# Fitting an antibody Fv to an acidic face of a DNA repair methyltransferase

This site asks a binder to cover an exposed tryptophan surrounded by carboxylates, with several arginines nearby. Burying charged groups strips away their water, a cost that new polar contacts must repay. The target is methylated-DNA--protein-cysteine methyltransferase from Actinomycetota. All structures and binding effects here are computed, and none is measured.

Target sequence: MVGEFLSRRFRTNWGEGRITIRDGRLVGVELPPLDAETGAEDRRTAGHRVSSDDIWALETWVEALESYFRGERLSWSEDEVPLHDLGVGRFEEAVYSALVLVPAATTVSYGELAAMAGHPRAARAVGNAMASNPVPIVIPCHRVIRADGTLGRYGRDPAWKERLLQHERRFAGKSRSSA

Starting Fv: VH: EVQLQQSGPELVQPGASVKISCKTSGYSFTIISMHWVKQSHGKSLEWIGGIFTLSGRASYKQSFKDKATLTVDKSSSTAYMELNSLTSEDSAVYYCATSSGRYWGQGTLVTVSA VL: DILLTQSPAILSVSPGERVSFSCRASQSVDSYLHWFQQRINGSPRLLIEYASRSASGIPSRFSGSGSGTDFTLTINSVESEDIADYYCQQGVNEIPTFGSGTKLEIK

The predicted pose of the binder on its target:
């Protein structure tokens, strides 16, 4: 059987988010605010020791996400994104592979992304893939907007989509040069 | 396929320093941590320290804090370990490995001659 | 500091036999114990992680069991390519430690 899910919080100017790993691979990202329930985090930390391998993996991804919110990096290359480890279907993988190529501070429409993924008539299915994205920010679903320029839906808090786009516009150029 | 390629064997005099490299390919260097392990001939493995490849922040076993220095060069996807003030007790094979232990370098033999 | 004691130091068996490697921890490591194989002139290879989970690509004849302080690696039917040293490693603390190792010999 696969390893347990392990989580750790990361800090942003808008509160704490959470990353989740399994077997050292990123499998989840949650934006602030987090649910008030602390049971999952307590279960993983209270009464259960975390291996040194797990500590190193968790801290690696915390550093990566905090670097994003400091504007020090705004995108991950395809090699950095663990698409194959997410357990998604071939369609979702094709869509996410195309999406990670969309530069920070830019956007594409759902239809444009569908075409980029090799499925030019699948804009609705692309919308479903955006809604089910387990690792927002790393797979930048916030960069997908409607053809008329409106933002569309984004998770439970639609303000996050505009916030992430504004964040990326603020730091665009700095992240690319500061590598 | 993921590969960790280490620099070749070193024969050095007591008191010298050596810098071992570990070049990565087949995965993103910035999303891992790199660990260094010592194995004296015929003996078990001993963790030296680890380094976060994105930030360059390192952590060391207490006995190696004054012996080893870990660094990274992100542009070449290469991690380094420098060993200073070498003595015969430092003669060993040194490995780099990813944090999960899933990928290991081939090892670098360091021999400190009298 | 967590001491891992492996016994015996040497196991000598015939091909096809079942063999078990013992690892005892000086204090509980829960399930945070991993097993490595190191063939002569080779690098360590991860076999079992978290006491009982097979690493990717590891033959099914390898299995692990145990929790707390007592752990076992088992090879159900030993093959000649299994000649190697075997190490346990705990990762419950930030400073991982390895056991002293058990050498497997094939008669």
């Amino acid at each position: 059987m696969v390893g347990e899910f392990l989580s750790r919080r990361f800090r942003t100017n808008w509160g704490e988010g959470r990353i989740t790993i399994r077997d050292g691979r990123l499998v989840g990202v949650e934006l602030p605010p987090l649910d008030a329930e602390t049971g999952a985090e307590d279960r993983r930390t209270a009464g259960h020791r975390v291996s040194s391998d797990d500590i190193w993996a968790l801290e690696t991804w915390v550093e990566a996400l905090e670097s994003y919110f400091r504007g020090e990096r705004l995108s991950w290359s395809e090699d950095e994104v663990p698409l194959h480890d997410l357990g998604v279907g071939r369609f979702e993988e094709a869509v996410y592979s195309a999406l990670v190529l969309v530069p920070a501070a830019t956007t594409v429409s759902y239809g444009e992304l569908a075409a980029m993924a090799g499925h030019p008539r699948a804009a609705r299915a692309v919308g479903n893939a955006m809604a089910s994205n387990p690792v927002p920010i790393v797979i930048p679903c916030h960069r997908v907007i409607r053809a008329d320029g409106t933002l569309g839906r984004y998770g439970r808090d639609p303000a996050w989509k505009e916030r992430l786009l504004q964040h990326e516009r603020r730091f665009a150029g700095k992240s690319r040069s500061s590598a | 396929e993921v590969q960790l390629q280490q620099s070749g064997p070193e024969l050095v005099q007591p008191g010298a320093s050596v810098k071992i490299s570990c070049k990565t390919s087949g995965y993103s260097f910035t999303i891992i941590s790199m660990h260094w392990v010592k194995q004296s001939h015929g003996k078990s493995l001993e963790w030296i320290g680890g380094i976060f490849t994105l930030s360059g922040r390192a952590s060391y076993k207490q006995s190696f804090k004054d012996k080893a220095t870990l660094t990274v060069d992100k542009s070449s996807s290469t991690a380094y370990m420098e060993l200073n003030s070498l003595t015969s007790e430092d003669s060993a094979v040194y490995y780099c490995a990813t944090s999960s232990g899933r990928y290991w370098g081939q090892g670098t033999l360091v021999t400190v001659s009298a | 500091d967590i001491l891992l004691t492996q016994s015996p130091a040497i196991l000598s068996v015939s091909p096809g036999e079942r063999v078990s490697f013992s690892c005892r921890a000086s204090q509980s490591v829960d399930s945070y114990l991993h097993w490595f194989q190191q063939r002569i002139n080779g690098s360590p290879r991860l076999l079992i992680e978290y006491a009982s989970r097979s690493a990717s690509g590891i033959p099914s004849r390898f299995s692990g069991s145990g929790s707390g302080t007592d752990f076992t690696l088992t090879i159900n039917s030993v093959e000649s390519e299994d000649i190697a040293d075997y190490y346990c490693q705990q990762g419950v603390n930030e400073i991982p430690t390895f056991g002293s190792g058990t050498k497997l010999e094939i008669k």

Numbering is sequential along each chain and follows no antibody scheme. Initially, the heavy chain contacts target Trp56, Glu59, Glu63 and Glu80, while the light chain meets target Ser51 and Ser52. Each candidate is built from the current lead, beginning with this Fv.

## The Trp56 helix and Asp23 loop of the target

Heavy-chain S99N with light-chain S31R versus the current lead: the predicted binding advantage goes to the candidate, and both substitutions carry forward. In CDR-L1, Ser31 has no lasting contact, whereas Arg31 lies against target Asp23 and forms a salt bridge. Position 99 in CDR-H3 only grazes the target before and after. The charge pair is the likelier cause, though it is not tested alone.

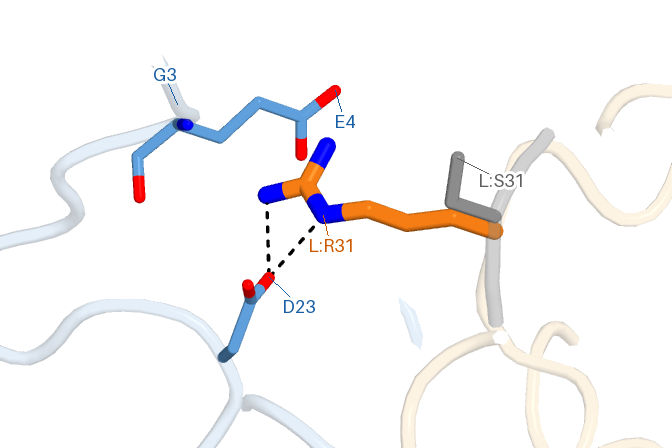
Light-chain S31R near target Gly3, Glu4 and Asp23 (blue), with the old side chain gray, the new one orange and the old binder laid onto the new pose. In every panel, a dashed line is a polar contact in that particular model; the text follows the consensus of the predictions, so the two can differ.

Once heavy-chain I51F is made, the predicted interaction is severely undermined. Ile51 in CDR-H2 only brushes target Trp56, and the candidate yields no reliable pose, so contacts cannot explain the loss. The larger ring may disturb the loop's own packing.

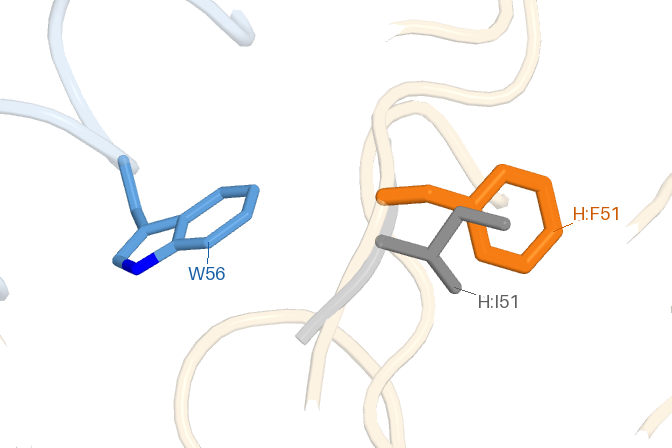
Heavy-chain I51F near target Trp56.

Here is the call for heavy-chain F52R with light-chain R31S: predicted binding is sharply down. Like Phe52, Arg52 in CDR-H2 rests against target Trp56, Glu59 and Glu63, and it adds salt bridges to both glutamates. The light-chain reversion, however, gives up the bridge to target Asp23. Losing the ring, that bridge or both may outweigh the new charge pairs.

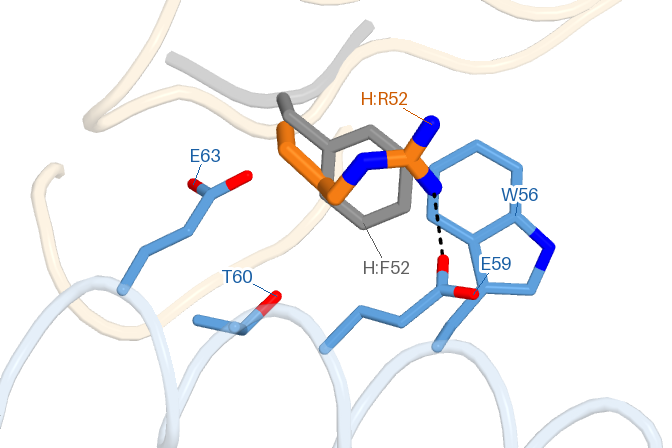
Heavy-chain F52R with target Trp56, Glu59, Thr60 and Glu63.

Should the binder carry heavy-chain F52Y, its affinity is expected to rise, and this candidate becomes the current lead. Tyr52 keeps an aromatic ring against target Trp56 and Glu59, although the contact with target Glu63 drops out in this model. No added contact explains the gain, but a hydroxyl may suit such polar surroundings.

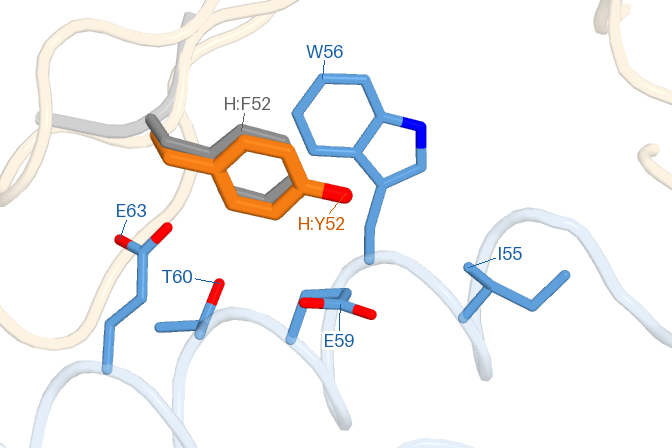
Heavy-chain F52Y with target Trp56, Glu59 and Glu63.

## CDR-H1, CDR-L3 and the tip of CDR-H2

The model says heavy-chain I31N with light-chain G91F strengthens the interface, so both join the current lead. In CDR-H1, Ile31 lies against target Trp61, Trp76 and Glu80, whereas Asn31 hydrogen-bonds to target Arg73 and Trp76 while still touching Glu80. In CDR-L3, Phe91 retains glycine's backbone hydrogen bonds to target Ser52 and adds packing against target Ser51 and Asp53. Better polar pairing and fuller packing could each contribute.

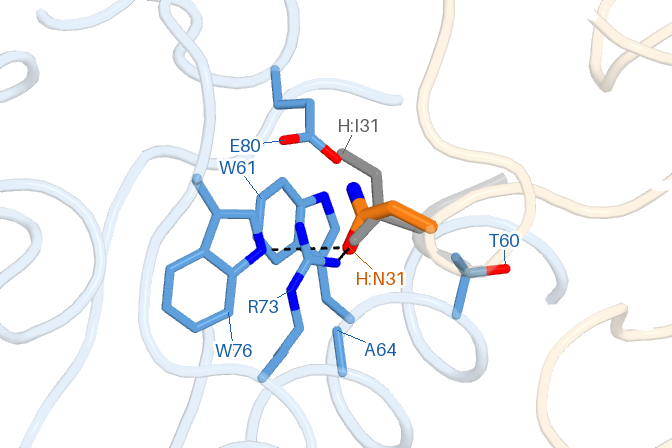
Heavy-chain I31N with target Trp61, Arg73, Trp76 and Glu80.

Heavy-chain I32K with light-chain I95V versus the current lead: the lead keeps the predicted advantage. Ile32 in CDR-H1 scarcely reaches target Thr60. Lys32 forms a salt bridge with target Glu80 but also approaches target Arg73, where repulsion may outweigh that gain. Position 95 in CDR-L3 makes no persistent contact in either form.

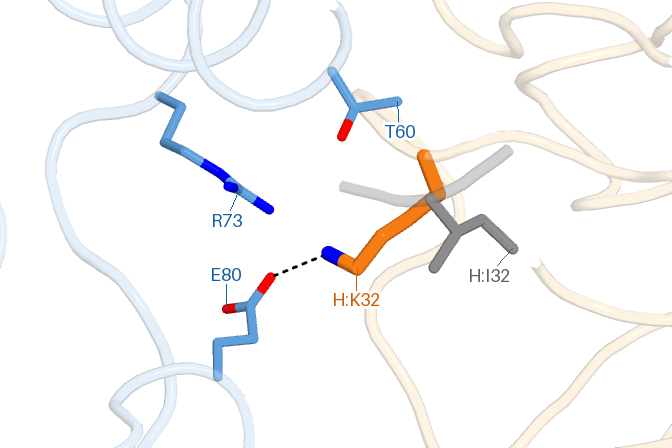
Heavy-chain I32K with target Thr60, Arg73 and Glu80.

Once heavy-chain S55N and light-chain N93D are made, the modelled interaction is greatly weakened. Position 55 in CDR-H2 trades its hydrogen bond to target Glu63 for one to Thr60. In CDR-L3, Asp93 keeps backbone bonding to target Ser52 and adds a salt bridge to target Arg49. The pose shifts, however, and CDR-H1 loses hydrogen bonds to target Arg73 and Glu80, suggesting that local gains come at the expense of the overall fit.

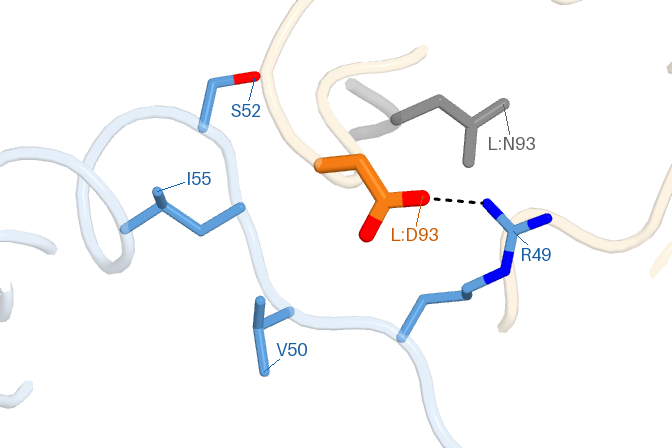
Light-chain N93D with target Arg49, Val50 and Ser52.

The call for heavy-chain L54G is that predicted binding is flat, so Leu54 stays. Glycine nearly abandons leucine's contact with target Glu63, and heavy-chain Arg57 loses its bridge to that glutamate. New contacts from heavy-chain Asn31 to target Glu63, Ala64 and Ser67 may compensate.

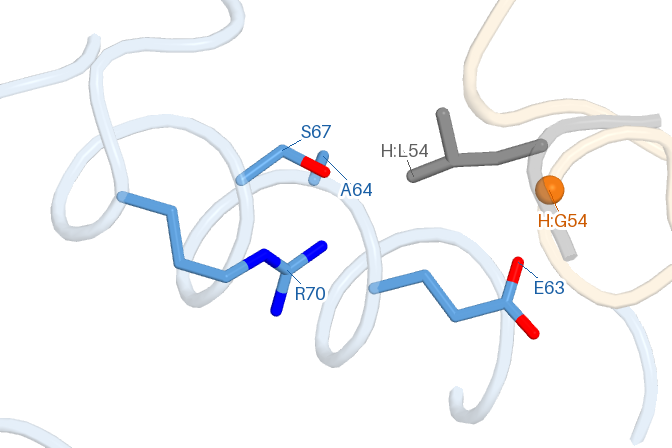
Heavy-chain L54G with target Glu63, Ala64 and Ser67.

Should the binder carry heavy-chain N31Y and light-chain F91L, its affinity is expected to fall steeply. Tyr31 hydrogen-bonds to target Ser67 but lacks asparagine's bonds to target Arg73 and Trp76. Leu91 still touches target Asp53 but loses the ring's contact with target Ser51. Either substitution could be responsible.

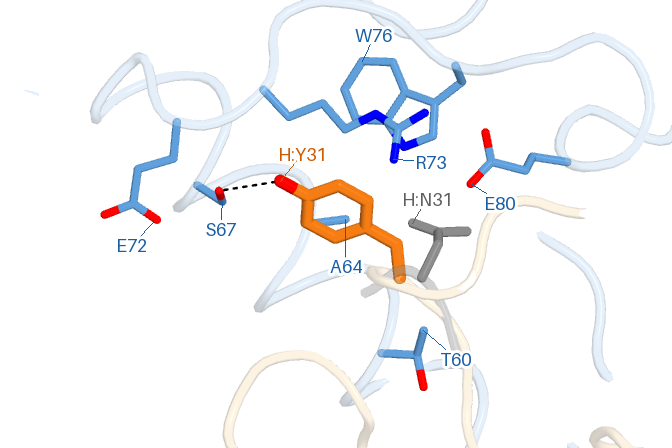
Heavy-chain N31Y with target Ser67, Arg73 and Trp76.

## The light-chain edge

The model says light-chain R31Y greatly weakens the interface. It removes the charge that pairs with target Asp23, and no dependable pose emerges. This suggests that the salt bridge matters, although a poorly fitting ring could also contribute.

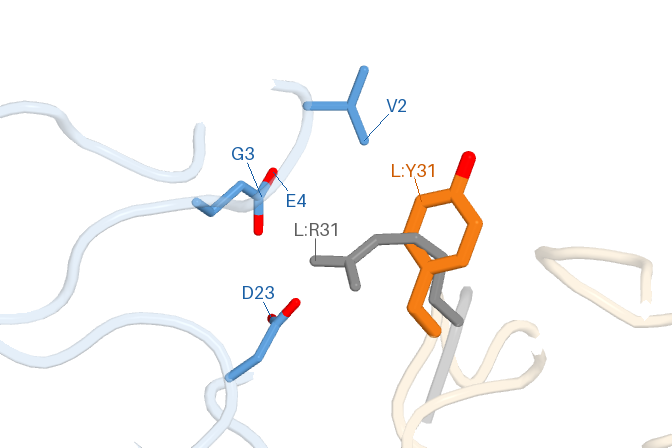
Light-chain R31Y, laid onto the earlier design's pose, near target Val2, Glu4 and Asp23.

Light-chain R53K versus the current lead: a predicted tie, so Arg53 stays. In CDR-L2, arginine's hydrogen bond to the backbone of target Asp23 gives way to a lysine salt bridge with target Asp85. Both side chains sit near the like charge of target Arg25, and the exchange appears even.

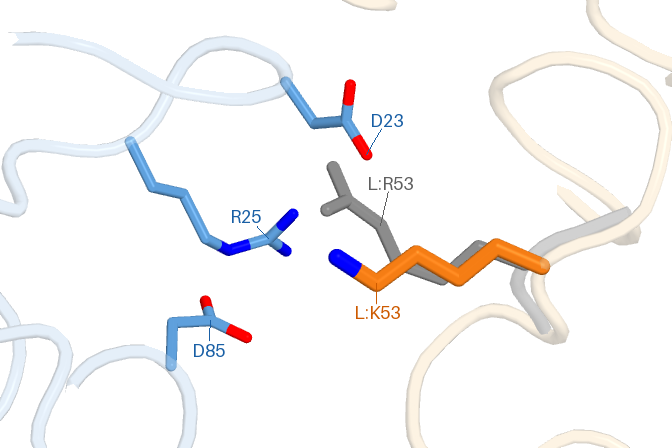
Light-chain R53K with target Asp23, Arg25 and Asp85.

## The central helix and its flanks

Once heavy-chain Y52N is made, the computed interaction is undermined. In the current lead, Tyr52 covers target Trp56, Glu59 and Glu63, which the shorter Asn52 hardly reaches. Heavy-chain Ser55 and Arg57 also lose their polar bonds to target Glu63. Polarity alone seems unable to replace the ring.

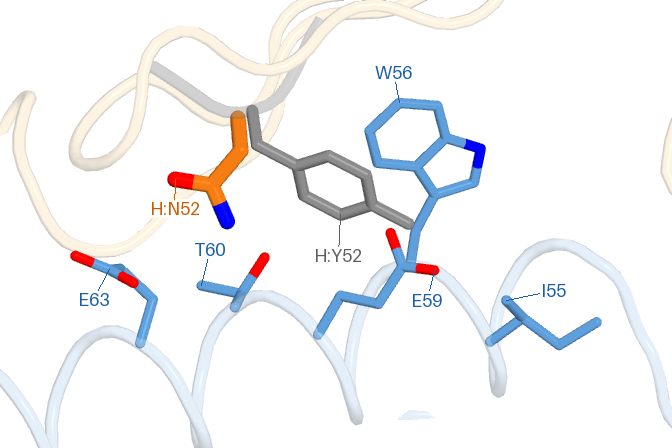
Heavy-chain Y52N with target Trp56, Glu59 and Glu63.

For heavy-chain T30D with light-chain D30S, the call is flat predicted binding, and neither is kept. The CDR-H1 position only skims target Arg73 in either form. The CDR-L1 position goes from grazing target His48 to resting against Arg49. Gains and losses elsewhere appear to cancel.

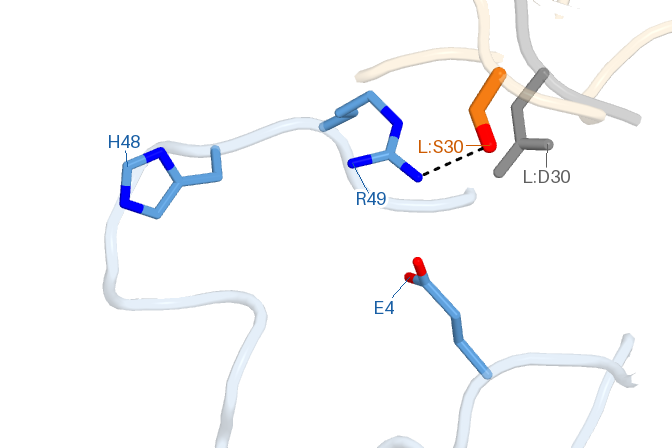
Light-chain D30S with target Glu4, His48 and Arg49.

Should the binder carry heavy-chain R102Q and light-chain Y32L, its affinity is expected to hold steady, leaving the current lead unchanged. Gln102 in CDR-H3 removes a positive charge near target Arg25 but finds no partner. Leu32 in CDR-L1 keeps contact with target Ser51 and adds Arg49, while losing tyrosine's hydrogen bond to target Glu4. These effects may offset each other, or each may be small.

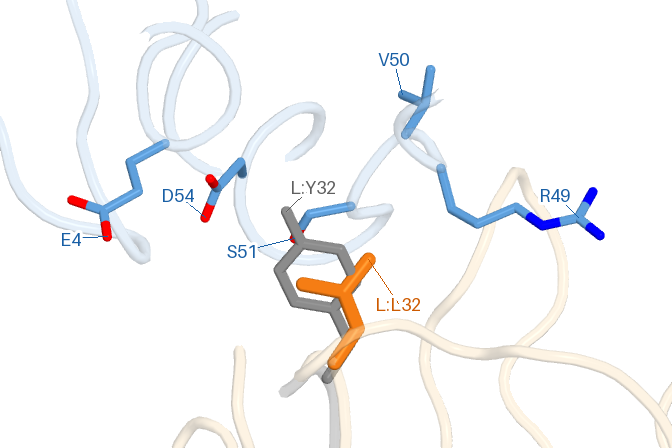
Light-chain Y32L with target Glu4, Arg49 and Ser51.

## The whole interface

The best design carries heavy-chain I31N, F52Y and S99N with light-chain S31R and G91F. It is predicted to bind far better than the starting Fv, with a confidently modelled interface.

Final Fv: VH: EVQLQQSGPELVQPGASVKISCKTSGYSFTNISMHWVKQSHGKSLEWIGGIYTLSGRASYKQSFKDKATLTVDKSSSTAYMELNSLTSEDSAVYYCATNSGRYWGQGTLVTVSA VL: DILLTQSPAILSVSPGERVSFSCRASQSVDRYLHWFQQRINGSPRLLIEYASRSASGIPSRFSGSGSGTDFTLTINSVESEDIADYYCQQFVNEIPTFGSGTKLEIK

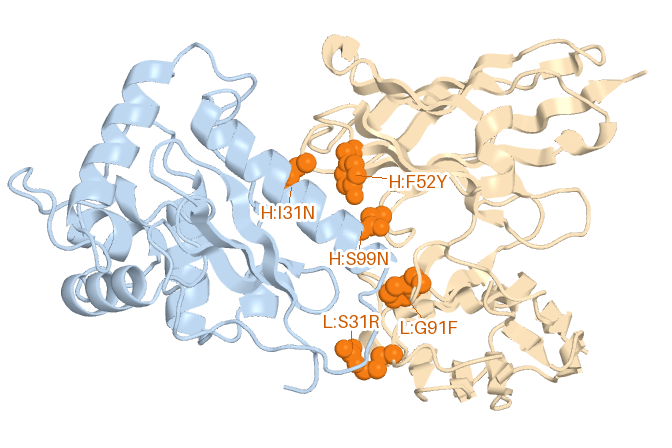
The final complex, with the target pale blue, the binder pale orange and side chains that differ from the start as orange spheres.

The predictions favor an aromatic ring at heavy-chain position 52, preferably tyrosine, against target Trp56 and Glu59, and light-chain Arg31 opposite target Asp23. Single substitutions support both choices. They also favor a small hydrogen-bonding Asn31 on the heavy chain together with a broad Phe91 ring on the light chain, though only as a tested pair. Heavy-chain Ser28, Ser55 and Arg57 supply polar partners for the target's glutamates, and heavy-chain Asn99 bonds to the backbone of target Asp53 in the final model.

Heavy-chain positions 30, 54 and 102 and light-chain positions 30, 32 and 53 tolerate the substitutions tried. The predictions disfavor phenylalanine at heavy-chain position 51 and, on evidence from paired substitutions, lysine beside target Arg73 and new salt bridges that come at the cost of established contacts.